User: The target is the transcription regulator AsnC/Lrp ligand binding domain-containing protein from Nitrososphaerota.

Target sequence: MQFVFIQGVLKPNMHSAFVLMNAELGKENHIVDEIKKIANVKEVYPVYGVYDVLMIIESDSMELLRETITSKVRKLDGIKSTLTMIIVKDQ

Starting minibinder: SLSRKTKRHILIIIKIAERIYEQNPGPMKAVLALLRLAAFLIENPTEGVEIIPDGEENRAEYDDVAEEVDALM

Expert: All structures and outcomes here are computed predictions, untested by experiment.

User: What does A33F+E43R do to the binder?

Expert: In helix 2, A33 grazes target F18, Y45, L54 and I56, while binder E43 has no lasting contact. The pair is predicted to be neutral and is dropped. F33 packs against target Y45, L54 and I56, but losses elsewhere may offset that.

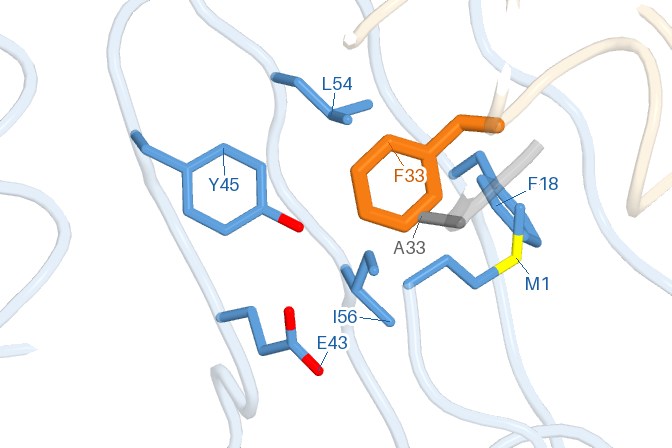
A33F, old side chain gray and new orange, with target F18, Y45, L54 and I56 in blue. Throughout, dashed lines are the polar contacts of just the one model drawn; the discussion ignores those that don't recur across predictions.

User: And I20W+N58L?

Expert: I20 in helix 1 touches target V47 and Y51; N58 in helix 3 hydrogen-bonds to target N22, S81 and T82. Computed binding goes up, making this the parent for subsequent steps. W20 adds target L20 and L54, while L58 nestles among target L20, M21, Y51 and L83. Either substitution could help by burying more nonpolar surface.

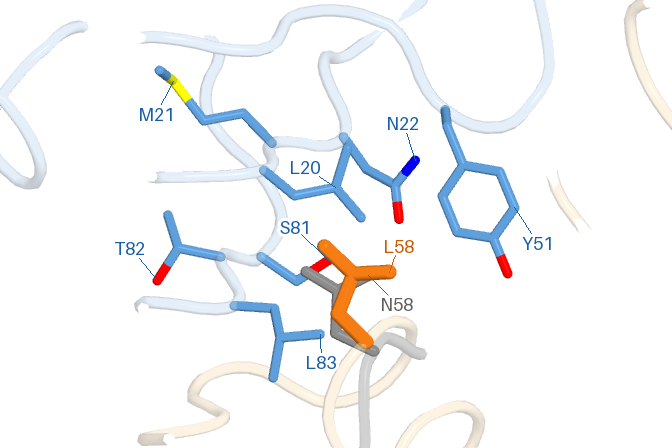
N58L with target M21, N22, Y51 and L83.

User: What about K29Y+L37Y?

Expert: In helix 2, K29 rests on target Y45, and L37 on target F18, M85 and I87. Predicted affinity is lower, so the parent stays. Both tyrosines keep those partners, leaving no clear explanation in the contacts.

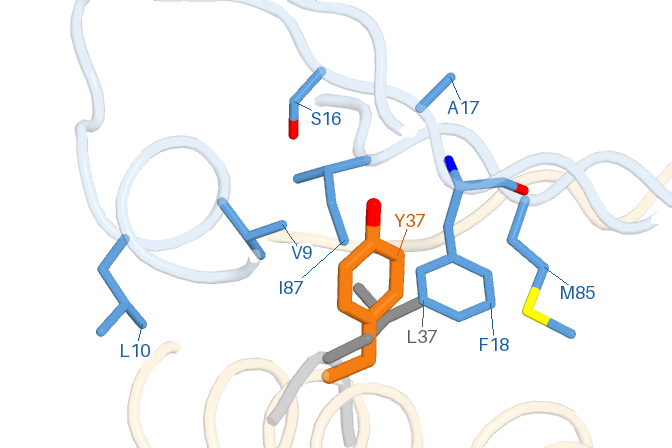
L37Y with target F18, M85 and I87.

User: How does R36S+Y62E fare?

Expert: R36 in helix 2 has no stable partner in this parent; Y62 in helix 3 touches target L83. Computed binding is about level, and neither is kept. S36 stays free, while E62 hydrogen-bonds to target Y51, perhaps compensating for lost packing.

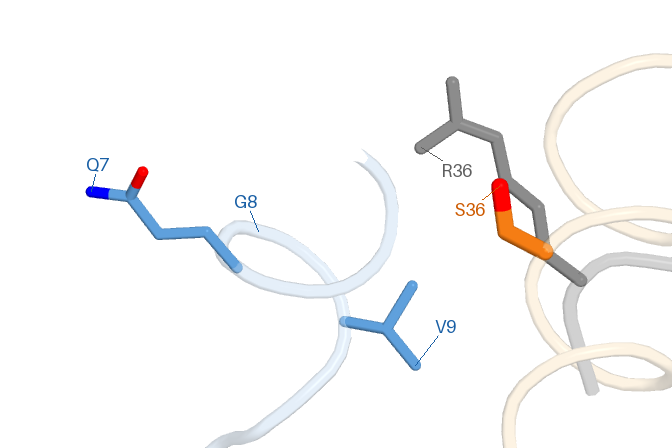
R36S with target Q7, G8 and V9.

User: And L37E+D54Y?

Expert: L37 covers target F18, M85 and I87. D54, on the binder's strand, forms a salt bridge with target R74 and a backbone bond with target T82. The pair is strongly disfavored by the calculation, with no reliable binding arrangement. Burying a charge, losing the salt bridge or both could be responsible.

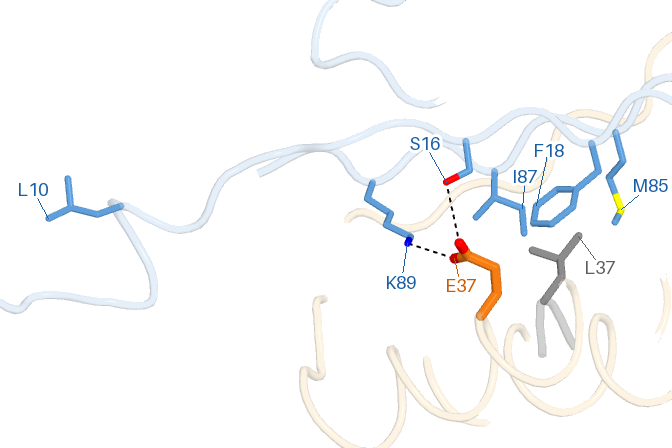
L37E with target F18, M85 and I87.

User: What happens with R19L+V49D?

Expert: R19 in helix 1 makes no persistent contact; strand residue V49 lies against target M85 and I86. Computed binding goes down sharply, and the binder's placement becomes uncertain. A carboxylate beside nonpolar residues is the likelier cause, though the substitutions are not separated.

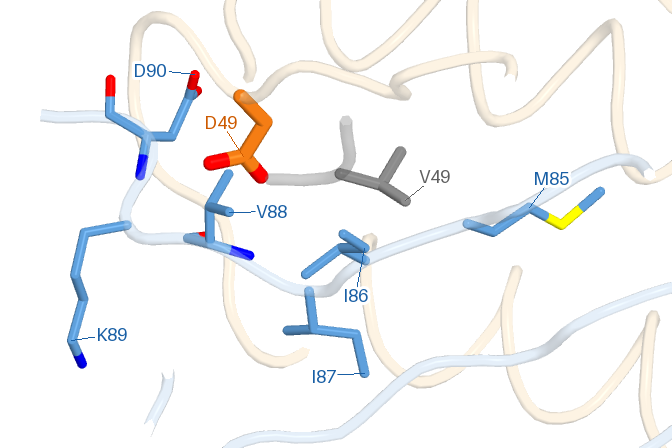
V49D, overlaid on the parent's pose, with target M85 and I86.

User: What about E47Y+L58D?

Expert: Strand residue E47 pairs with target K89, and L58 sits among target L20, M21, Y51 and L83. Predicted affinity is much lower. Y47 touches target L10, I87 and K89 without the salt bridge, while D58 hydrogen-bonds to target Y51 and S81 but sheds most of leucine's packing. Both losses may matter.

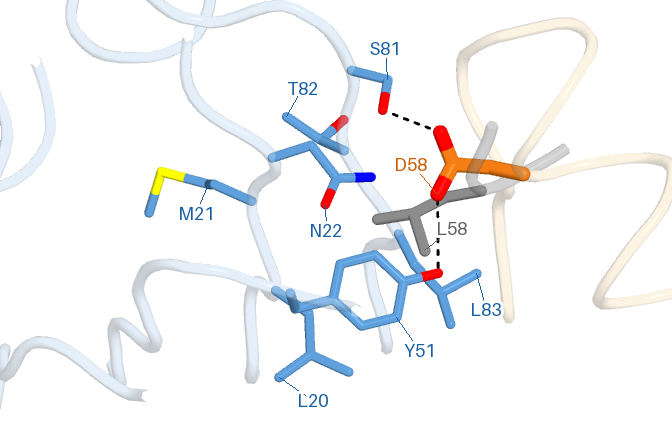
L58D with target Y51, S81 and L83.

User: And A33M+D54Q?

Expert: A33 skims the patch around target L54, while binder D54 pairs with target R74. The variant is inferior by the score. M33 reaches target L54 as binder A30 loses it, and Q54 hydrogen-bonds to target R74. Weaker charge attraction or displaced packing may explain the decline.

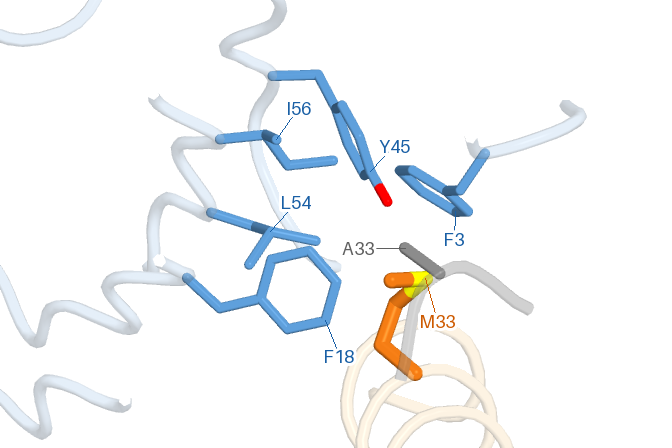
A33M with target F18, Y45 and L54.

User: How does W20F+V49Y compare?

Expert: W20 contacts target L20, V47, Y51 and L54; V49 contacts target M85 and I86. This step is predicted to be highly deleterious. No dependable complex emerges, so crowding by the tyrosine is only a possibility, and F20 may contribute.

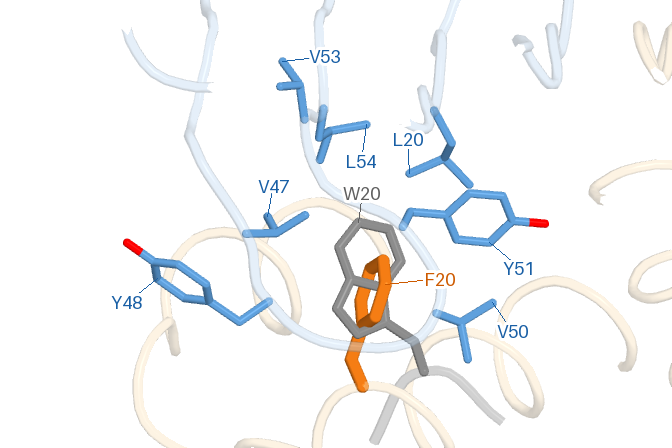
W20F with target L20, V47, Y51 and L54.

User: What does P27N do?

Expert: P27, in the loop before helix 2, has no consistent contact in this parent. Predicted affinity is much higher, and this becomes the parent. N27 packs against target V47 and Y48 and hydrogen-bonds to the latter's backbone. Unlike proline, asparagine can donate hydrogen bonds and leaves the loop flexible, which may improve the fit.

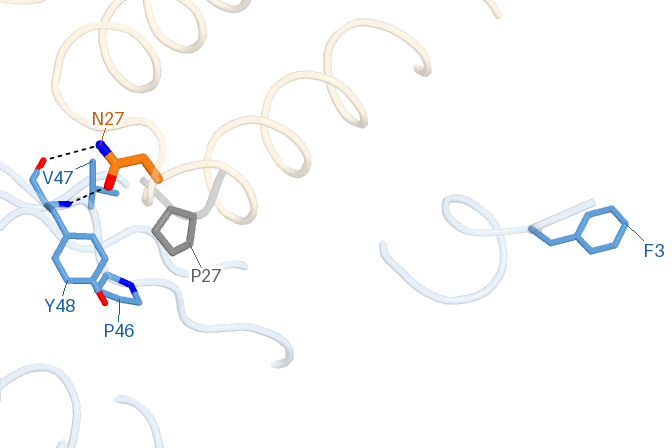
P27N with target P46, V47 and Y48.

User: And T46G?

Expert: T46, just before the strand, makes a backbone bond with target D90. Computed binding is essentially unchanged, so the parent stays. Glycine keeps that bond, suggesting the side chain is dispensable.

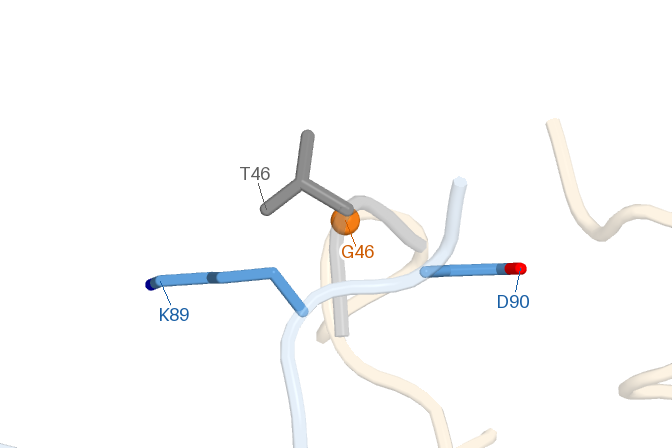
T46G with target K89 and D90.

User: What about W20I+T46G?

Expert: W20 now touches target L20, V47 and L54, and T46 bonds to target D90. The pair is favored by the calculation and becomes the parent. G46 keeps its bond, I20 contacts target V47 and Y51, and binder A30 and L34 gain target L54. Since T46G alone is neutral, restoring isoleucine probably drives the gain, perhaps by letting helix 2 settle closer.

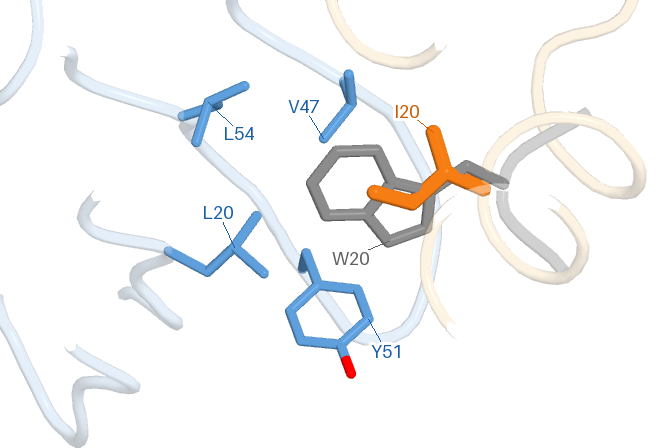
W20I with target L20, V47, Y51 and L54.

User: How does N24G+I52E fare?

Expert: Loop residue N24 touches target V47 and hydrogen-bonds to target Y48; I52 pairs backbones with target T84. Predicted affinity is similar, and neither is retained. G24 loses its contacts, while E52 gains a salt bridge to target R74 as binder D54 loses its own, plausibly an even exchange.

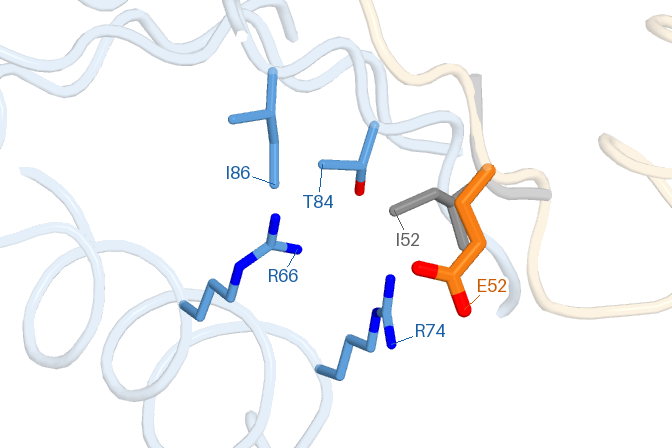
I52E with target R74 and T84.

User: And I20W+G48I?

Expert: I20 meets target V47 and Y51; strand residue G48 makes a backbone bond with target V88. Computed binding goes down. W20 adds target L20 and L54, and I48 packs against target V88 and D90, but binder S3 and T6 lose their hydrogen bonds to that aspartate. Added bulk at either position may disturb the fit.

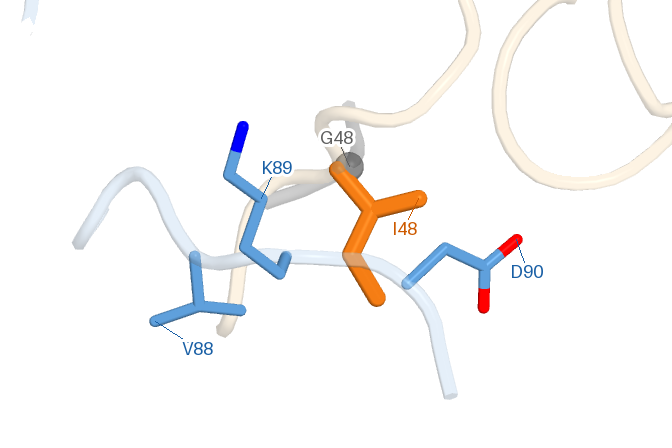
G48I with target V88, K89 and D90.

User: What happens with I13Y+L37Y?

Expert: I13 in helix 1 brushes target M85, and L37 covers target F18, M85 and I87. The pair is predicted to be deleterious. Y13 packs against target M85, while Y37 leaves it and reaches target S16 and I56. Binder A30 and L34 lose target L54, suggesting that the rings shift helix 2.

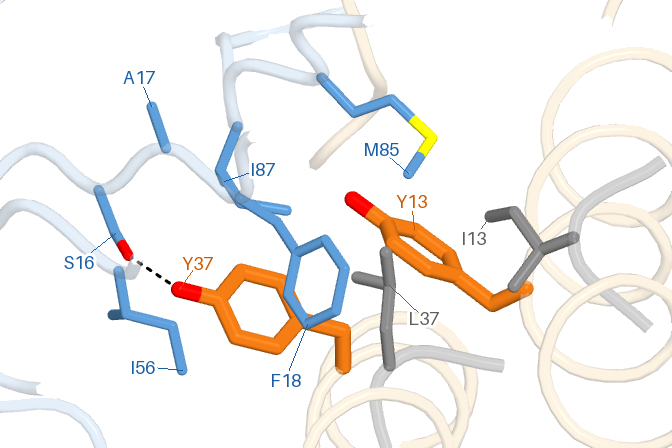
I13Y+L37Y with target S16, F18, I56 and M85.

User: What about V49F?

Expert: V49 lies against target M85 and I86. The substitution is disfavored by the calculation. F49 retains only target M85, which binder L34 and L37 both lose. The ring probably crowds its neighbors where compact, strand-favoring valine fits.

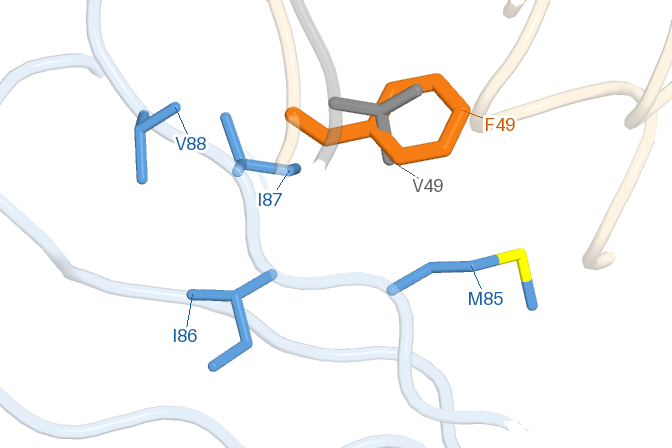
V49F with target M85 and I86.

User: And L34V?

Expert: L34 in helix 2 touches target L54 and M85. The change is predicted to be neutral, and leucine stays. V34 only grazes target L54, so the longer reach appears unnecessary.

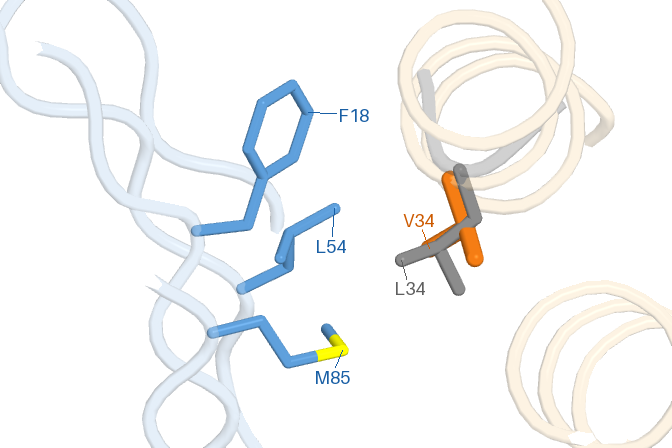
L34V with target F18, L54 and M85.

User: Which design ranks highest overall?

Expert: The one carrying P27N+T46G+N58L, with a confidently modelled interface and much higher predicted affinity than the start.

Its sequence: SLSRKTKRHILIIIKIAERIYEQNPGNMKAVLALLRLAAFLIENPGEGVEIIPDGEELRAEYDDVAEEVDALM

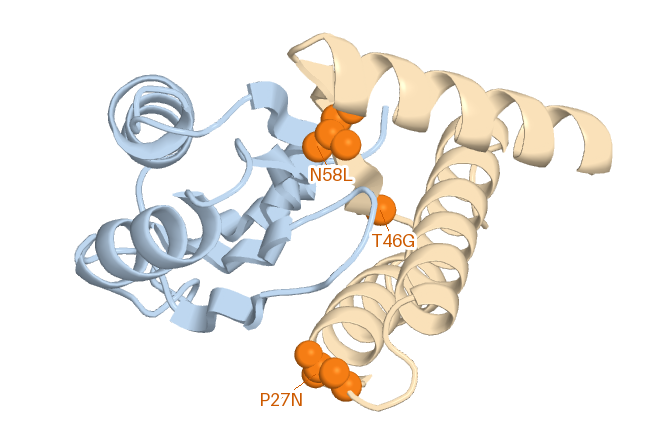
The final complex, target pale blue and binder pale orange, with side chains differing from the start as orange spheres.

User: What does this target want from a binder?

Expert: The predictions favor an extended segment, binder positions 46 to 54, pairing its backbone along target T82 to D90. Binder E47, E50 and D54 meet target K89, R66 and R74 with opposite charge.

They also favor aliphatic side chains on nonpolar patches: binder I20 against target V47 and Y51, L37 and V49 around target M85, and L58 against target M21 and L83. Of these, only position 49 is varied alone. The clearest single gain is asparagine at binder position 27, which in the final model hydrogen-bonds to the backbone of target P46.

The calculations disfavor aromatics at binder position 49. On evidence from paired substitutions, they also argue against acids at 37, 49 or 58, tyrosine at 37 and replacing D54. Extra contacts from larger side chains do not reliably raise predicted affinity.